Substitutions in an antibody against YrrB

The target is the bacterial TPR repeat-containing protein YrrB, possibly a single domain of it: MESFEELVSRGEEALAQGAWHRAEECFRDAVALRPTSAHAHSRLGVALARQGRYEEALASFREALQLDPLYAPAYCNIGTVHGERGELEEAVRAYRKALELDPDYAVAHQNLAAVYKRLGRYEEFVRHMKRATRLAARGPRVAGRPGCLVTLLAAGAFLWWGR

The starting antibody Fv, with its heavy and light chains each numbered sequentially: VH: QVQLVQSGAEVKKPGASVKVSCKASGYTFTKYRMVWVRQAPGQGLEWMGDLYPVDGKTFYSENFKGRVTMTRDTSTSTVYMELSSLRSEDTAVYYCARVAKPYPGLQHWGQGTLVTVSS VL: DIQMTQSPSSLSASVGDRVTITCQASQDIFDLLSWYQQKPGKAPKLLIYYAASLEDGVPSRFSGSGSGQDYTLTISSLQPEDFATYYCLQGLGFPTTFGQGTKLEIK

Modelled complex:
């Protein structure tokens, strides 16, 4: 029987490899072993969101918030799901909460900037883009903080466009 | 079937302590957060605190200023709430409740324990 | 602390009426809101969780809506057994907080 830590580690490897369904399986097993882990619920949500299963992903992120209301990655991921669904004001509120909890959360700044640009709120876009850039310049530890999906508004969807 | 069965009514004098028990059955005790809520006569519901049975972690309302202690015994699937330095204002029905599995709603409630504090 | 303000504090309505009760949170609670019904001498009963999800066994005349700071419980066609006091509860962070309650009286 794999430990909780081993299951989470395998799930992260699966996410890094784009094996979304395998990642989901690992994180469901982790939740079964430790159902009070906000981290495991949030990571399950990420695997579901990568599959486009947004309502299930939101439910997982909200369970993470039930267990730990100060868990910034859950707010950030809720923002990303809302952003992907075109629910831009909801995305802003979620990303802002993530940044209230962790002001140096580079992915949250990057994602929030993309949402502000979509809303035509250009001053806010520039402010958060500058902050994200500054955090990236500080090094991988700050810039590479795990736990939140980069919004397709900022990166992913446009990468497929040039094929 | 989920059940939360609380200990019986208590009559206490000011300055005393009371310890109310809540025995859980019909589910995996450690998987769900437990909550204590009280209701003074004719008043609304007041949150007292949460307890995570898996590791005993607690969060208390500031309104009780360190007078409340919540514990659990995983071998008997029982949570306890102890309120010390009782005042007449502590006269209330005390409820335990279990948080819903898929979302933090109070899905299952104990029957309530009346604690009367009288001089 | 997150303050929950319920409106109205009490109301009277007739069988068959549509009834609306609101809760306003002092900050965004991200749909972590639940609604409870309490009859005299009884423990509260969960009606709605996640702001809008109906608890199993609760009649479909009950519904929840809202987001952010503003949430609503609606009873679409009031029945005699709906005489009760209703509470909202926010589940974001500690302390968790109830609204002060809404007493619904049936004419």
């Amino acid at each position: 029987m794999e430990s909780f830590e081993e299951l989470v580690s395998r799930g992260e490897e699966a996410l890094a490899q784009g094996a979304w369904h395998r990642a989901e399986e690992c994180f469901r097993d982790a939740v079964a072993l430790r159902p009070t882990s906000a981290h495991a619920h949030s990571r399950l949500g990420v695997a579901l969101a990568r599959q486009g299963r947004y309502e299930e992903a939101l439910a997982s992120f909200r369970e993470a918030l039930q267990l730990d209301p100060l868990y910034a990655p859950a707010y950030c991921n809720i923002g990303t799901v809302h952003g992907e669904r075109g629910e831009l004001e909801e995305a802003v509120r979620a990303y802002r909460k993530a940044l209230e909890l962790d002001p140096d959360y580079a992915v949250a700044h990057q994602n929030l900037a993309a949402v502000y640009k979509r809303l035509g709120r250009y001053e806010e876009f520039v402010r958060h883009m500058k902050r994200a850039t500054r955090l990236a310049a500080r090094g991988p530890r700050v810039a590479g903080r795990p736990g939140c999906l980069v919004t397709l508004l900022a990166a992913g969807a446009f990468l497929w466009w040039g094929r | 079937q989920v059940q939360l069965v609380q200990s019986g009514a208590e009559v206490k004098k000011p300055g005393a302590s009371v310890k109310v028990s809540c025995k859980a059955s019909g589910y995996t005790f450690t998987k769900y957060r437990m909550v204590w809520v009280r209701q003074a006569p004719g008043q609304g519901l007041e949150w007292m605190g949460d307890l995570y049975p898996v590791d005993g972690k607690t969060f208390y309302s500031e309104n009780f200023k360190g007078r409340v202690t919540m514990t659990r015994d995983t071998s008997t699937s029982t949570v306890y709430m102890e309120l010390s330095s009782l005042r007449s204002e502590d006269t209330a029905v005390y409820y335990c409740a279990r948080v819903a599995k898929p979302y933090p709603g109070l899905q299952h409630w104990g029957q309530g324990t009346l604690v009367t504090v009288s001089s | 602390d997150i303050q929950m303000t319920q409106s109205p504090s009490s109301l009277s309505a007739s069988v068959g009426d549509r009834v609306t009760i609101t809760c306003q949170a002092s900050q965004d609670i991200f749909d972590l809101l639940s609604w409870y019904q309490q009859k005299p001498g009884k423990a509260p009963k969960l009606l709605i969780y996640y702001a809008a999800s109906l608890e199993d066994g609760v009649p479909s005349r009950f519904s929840g809506s809202g987001s952010g700071q503003d949430y609503t419980l609606t009873i679409s066609s009031l029945q005699p057994e709906d005489f009760a006091t209703y509470y909202c509860l926010q589940g974001l962070g500690f302390p968790t907080t109830f609204g002060q309650g809404t007493k619904l009286e049936i004419k």

All structures and effects here are computed rather than measured, with each effect judged by comparing scores for predicted interfaces.

Problem: With the starting design as the template, what does light D28Q do in CDR-L1?

Solution: Predicted binding is much weaker. Light Asp28 forms a salt bridge with target Arg93, while the glutamine variant cannot be placed reliably. Losing the negative charge is a likely cause.

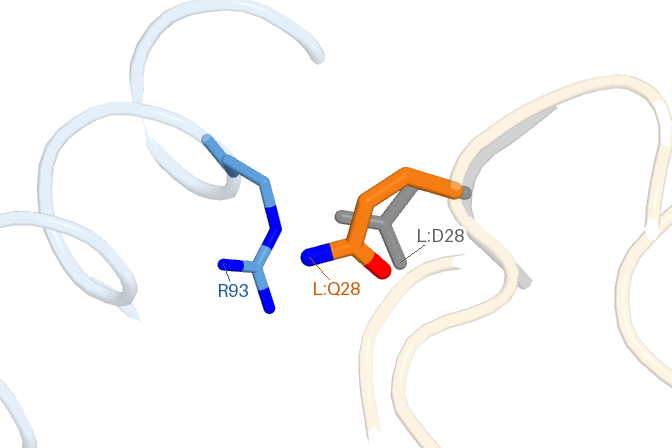
Light D28Q overlaid on the template's pose near target Arg93, with the old side chain gray, the new one orange and target residues blue. Dashes in these pictures mark polar contacts in a single prediction; some don't hold up in repeat predictions, and the text doesn't count them.

Problem: How does light G93K in CDR-L3 fare?

Solution: It brings a large predicted loss. Light Gly93 only grazes target Pro69, and with lysine the binding pose becomes uncertain. A long, positively charged side chain may fit poorly here.

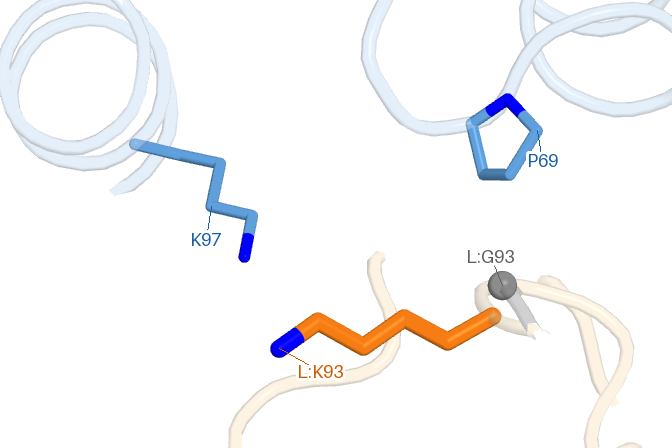
Light G93K on the template's pose, with target Pro69 and Lys97.

Problem: What follows from light Y50F in CDR-L2?

Solution: The variant is predicted to bind far worse. Light Tyr50 rests against target Arg62, but the phenylalanine version has no dependable pose. Only the hydroxyl is removed, suggesting that this polar group matters beside the arginine.

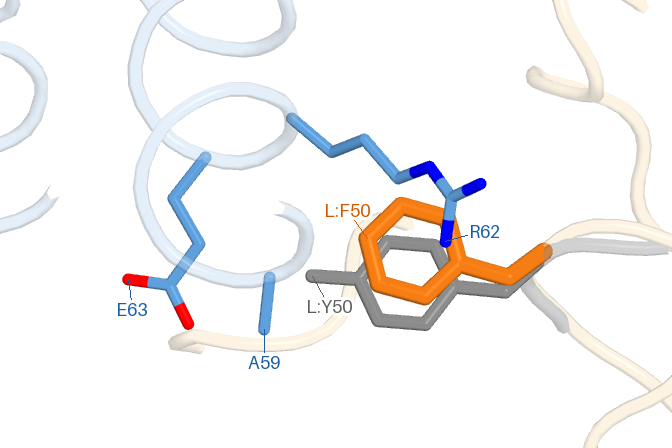
Light Y50F on the template's pose, with target Ala59, Arg62 and Glu63.

Problem: What is the effect of light Q27E in CDR-L1?

Solution: It is far inferior by the score. Light Gln27 makes no consistent contact with the target, and the variant's placement is unreliable, so the contacts do not explain the cost of this added charge.

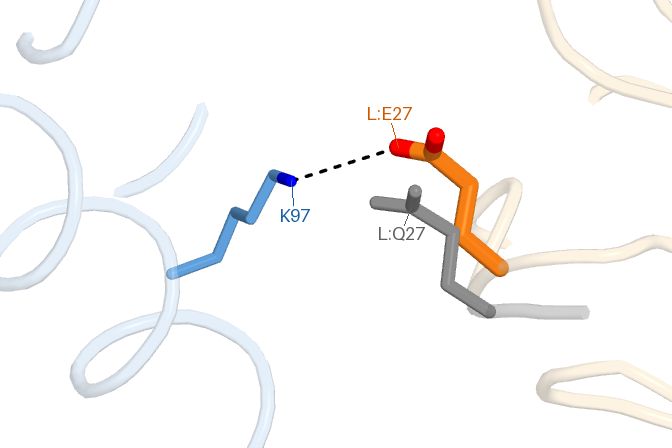
Light Q27E with target Lys97.

Problem: How does light F30L, also in CDR-L1, compare?

Solution: It is predicted to destabilize the complex greatly. Light Phe30 lies against target Tyr75, Arg93, Ala94 and Lys97, whereas the leucine variant finds no clear pose. Leucine is hydrophobic too, but probably lacks the broad, flat face needed to cover this patch.

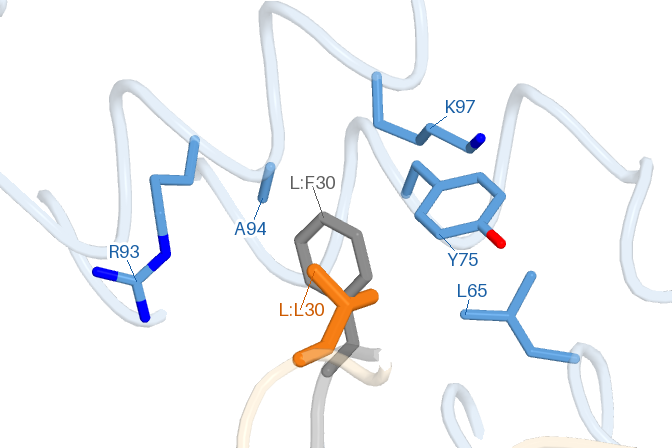
Light F30L with target Leu65, Tyr75, Arg93, Ala94 and Lys97.

Problem: What happens with light L32D in the same loop?

Solution: Predicted binding is much weaker. Light Leu32 brushes target Arg62 and Leu65, and the variant's position is in doubt. Aspartate might pair with an arginine, but burying its charge beside a leucine plausibly costs more.

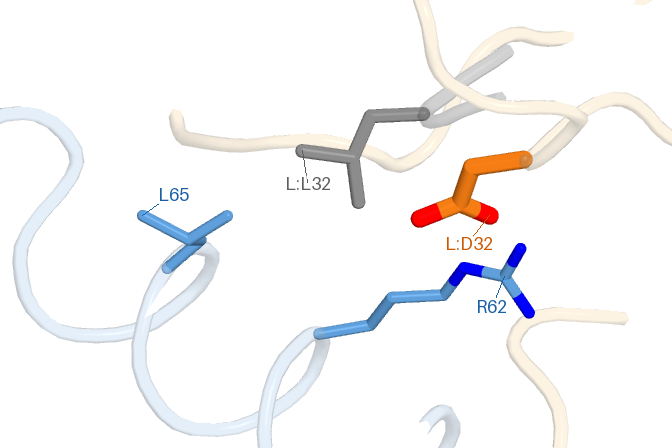
Light L32D with target Arg62 and Leu65.

Problem: What does heavy Y52L do in CDR-H2?

Solution: The predicted loss is large. Heavy Tyr52 leans on target Leu67, and no trustworthy pose emerges without it. The smaller leucine may fail to reach the same surface.

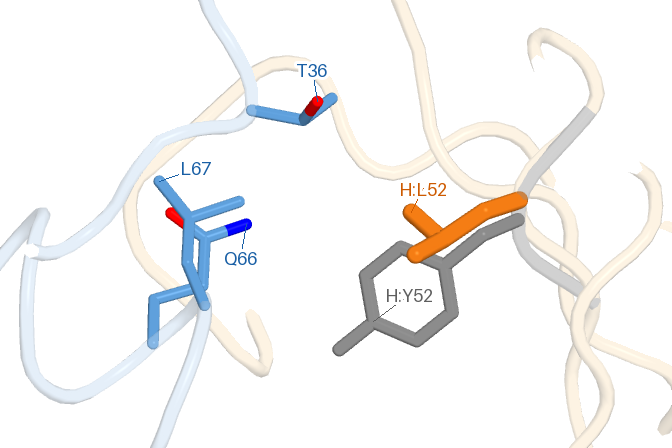
Heavy Y52L on the template's pose, with target Thr36, Gln66 and Leu67.

Problem: How does heavy R33Y in CDR-H1 turn out?

Solution: It is predicted to bind worse. Heavy Arg33 has only a glancing contact with target Gln66, and the tyrosine variant's pose is uncertain. So faint a contact does little to explain the drop.

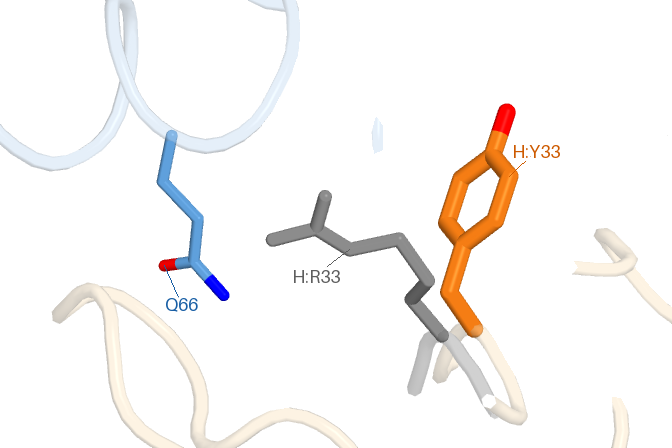
Heavy R33Y on the template's pose, with target Gln66.

Problem: What comes of combining heavy R33M, light L32I and light Y50M?

Solution: The combination is inferior by the score. The original residues meet target Gln66, Arg62 and Leu65, but the new contacts cannot be read reliably. A charge and an aromatic ring disappear while a branch shifts, and no single substitution can be blamed.

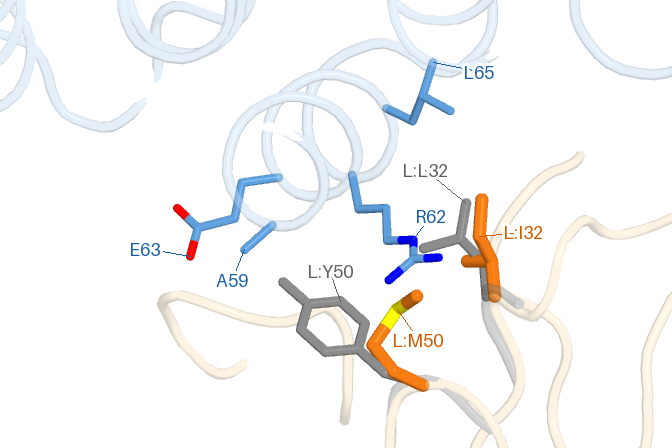
Light Y50M and L32I on the template's pose, with target Ala59, Arg62, Glu63 and Leu65.

Problem: What does light G93H do in CDR-L3?

Solution: Predicted binding is essentially unchanged, so the template stays. Histidine settles against target Pro69, which glycine only skims, and light Tyr50 gains a hydrogen bond to target Arg62. Added contacts need not improve the score, though this compact ring seems better tolerated than lysine.

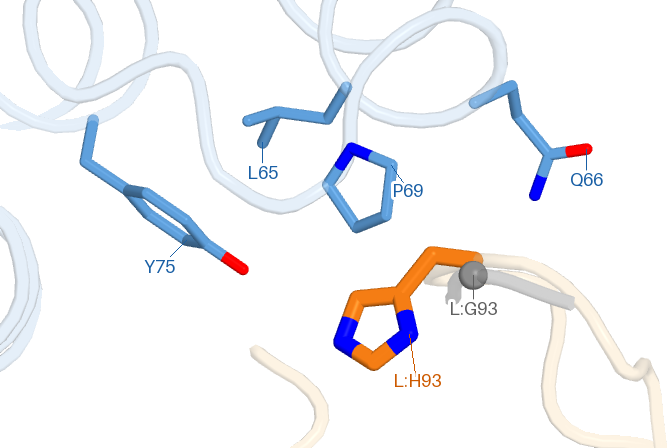
Light G93H, with the template laid onto the new pose, near target Leu65, Gln66, Pro69 and Tyr75.

Problem: What about reversing a charge with heavy R33E?

Solution: Predicted binding is weaker. The faint contact with target Gln66 gives way to an unresolved pose. Every variant replacing heavy Arg33 has scored lower, hinting that its positive charge is useful.

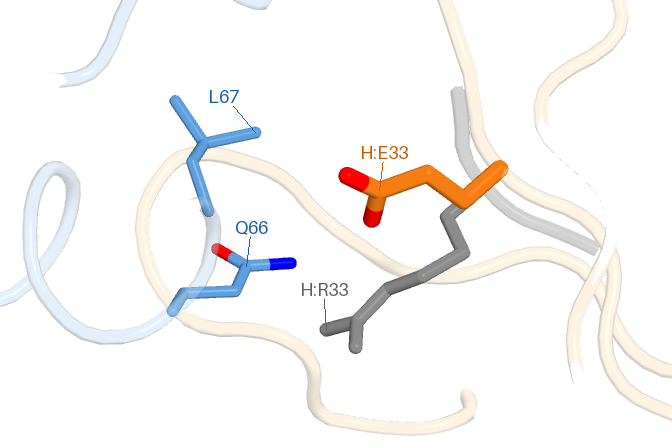
Heavy R33E on the template's pose, with target Gln66 and Leu67.

Problem: How does light F94Y in CDR-L3 perform?

Solution: It gives a large predicted gain and becomes the template. Light Phe94 has no lasting target contact, but tyrosine sits against target Gln66, and the backbone of light Gly93 gains a hydrogen bond to that glutamine. The hydroxyl may suit these polar neighbors and help seat the loop.

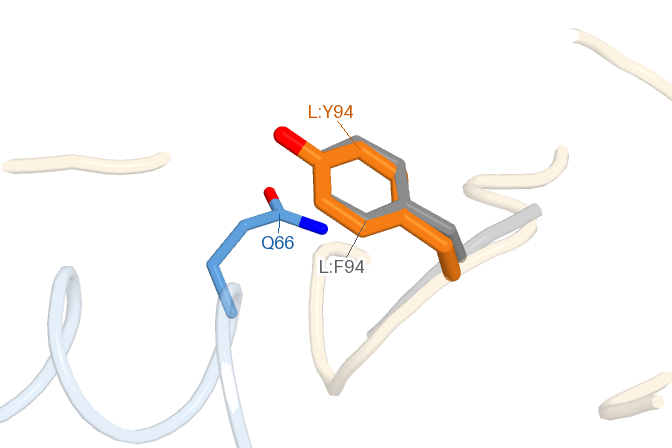
Light F94Y, with the preceding template laid onto the new pose, near target Gln66.

Problem: On this template, what does light T96N do in CDR-L3?

Solution: It is predicted to bind far worse. Asparagine hydrogen-bonds to target Gln66, which threonine scarcely reaches, and light Leu92 gains a backbone bond to Gln66. However, Leu92 leaves target Pro69, and light Gly93 loses its backbone hydrogen bonds to target Leu65 and Gln66. The new bonds apparently come at the expense of a better loop arrangement.

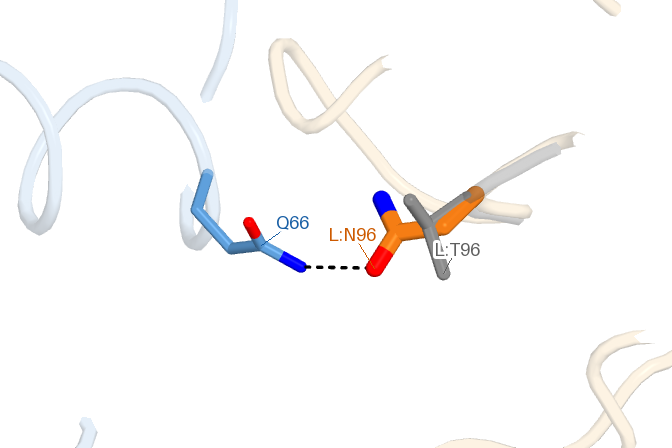
Light T96N with target Gln66.

Problem: What is the result of light F30W in CDR-L1?

Solution: The variant is superior by the score and is carried forward. In this template, phenylalanine covers target Tyr75, Arg93 and Lys97. Tryptophan also reaches Ala94, and light Leu32 comes against target Gln66. The broader ring seems to outweigh losses elsewhere: heavy Tyr52 gives up a hydrogen bond to target Glu63, and both it and heavy Phe59 leave target Leu67.

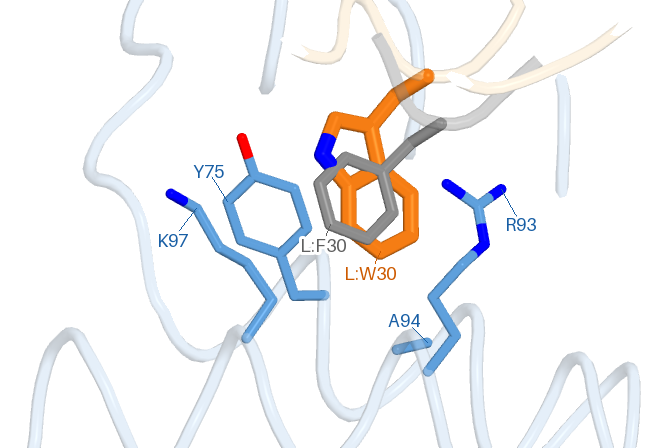
Light F30W with target Tyr75, Arg93, Ala94 and Lys97.

Problem: What do heavy G56N in CDR-H2, heavy K101I in CDR-H3 and light T96R in CDR-L3 do together?

Solution: They are predicted to stabilize the complex, and all three enter the template. Heavy Asn56, like glycine, has no regular target contact. Heavy Ile101 rests on target Pro35 and Glu63, where lysine held nothing steadily. Light Arg96 turns a marginal contact with target Gln66 into a hydrogen bond to its backbone. Heavy Pro102 also gains contact with Glu63, and light Leu32 with target Leu65. Isoleucine's nonpolar surface and arginine's reach could both help, but their contributions cannot be separated.

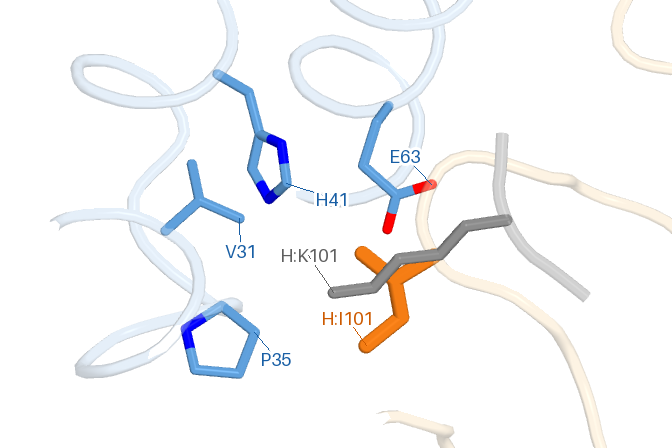
Heavy K101I with target Val31, Pro35, His41 and Glu63.

Problem: How does light G93R fare on this template?

Solution: Predicted binding is much weaker. Arginine lies against target Pro69, but glycine's backbone hydrogen bonds to target Leu65 and Gln66 vanish, as does light Leu32's contact with Leu65. As with lysine, a long cationic side chain may keep the loop from sitting close.

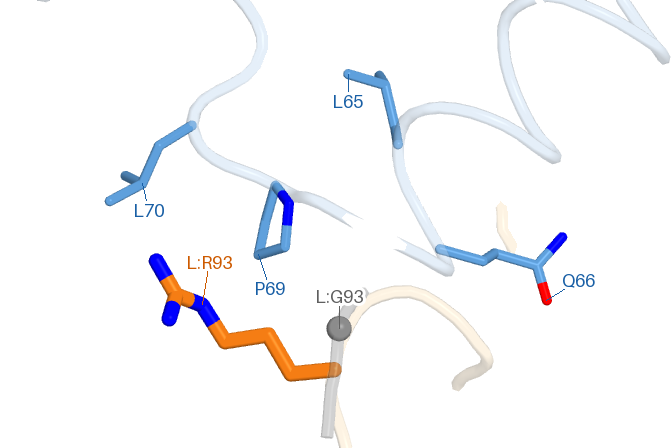
Light G93R with target Leu65, Gln66, Pro69 and Leu70.

The best design carries light F30W, F94Y and T96R with heavy G56N and K101I. It is far superior to the start by the score, and its interface is confidently predicted: VH: QVQLVQSGAEVKKPGASVKVSCKASGYTFTKYRMVWVRQAPGQGLEWMGDLYPVDNKTFYSENFKGRVTMTRDTSTSTVYMELSSLRSEDTAVYYCARVAIPYPGLQHWGQGTLVTVSS VL: DIQMTQSPSSLSASVGDRVTITCQASQDIWDLLSWYQQKPGKAPKLLIYYAASLEDGVPSRFSGSGSGQDYTLTISSLQPEDFATYYCLQGLGYPRTFGQGTKLEIK

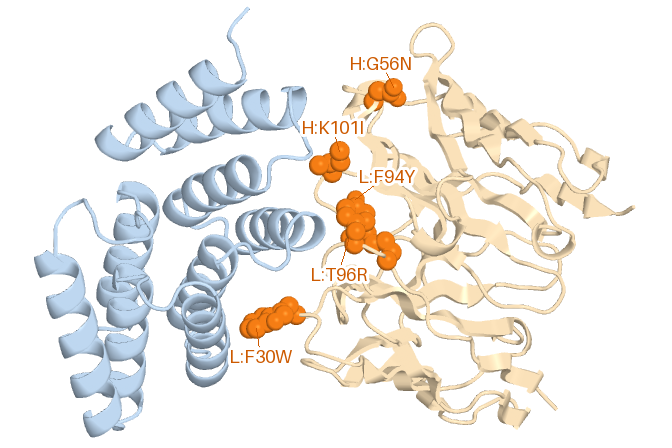
The final complex, with the target pale blue, the binder pale orange and the substituted side chains as orange spheres.

The predictions favor a broad aromatic at light 30, preferably tryptophan, against the helical patch of target Tyr75, Arg93, Ala94 and Lys97. They favor keeping salt bridges from light Asp28 to target Arg93, light Asp31 to target Arg62 and, as the final model reveals, heavy Arg33 to target Glu63.

Along the helix bearing target Arg62, Leu65 and Gln66, they favor light Tyr50, a hydrophobic light Leu32 and a closely seated CDR-L3. In that loop, Leu92 meets target Leu65 and Pro69, while Gly93 and Arg96 bond to the target's backbone. Light Tyr94 is preferred, although its direct contact does not persist in the final model. Heavy Tyr52, Val54, Lys57, Phe59 and Ile101 cover the target's Pro35–Thr36 loop.

The predictions disfavor trimming light Phe30, light Tyr50 or heavy Tyr52, and removing the charge of light Asp28 or heavy Arg33. In the light chain, they also count against glutamate at 27, aspartate at 32, lysine or arginine at 93, and asparagine at 96.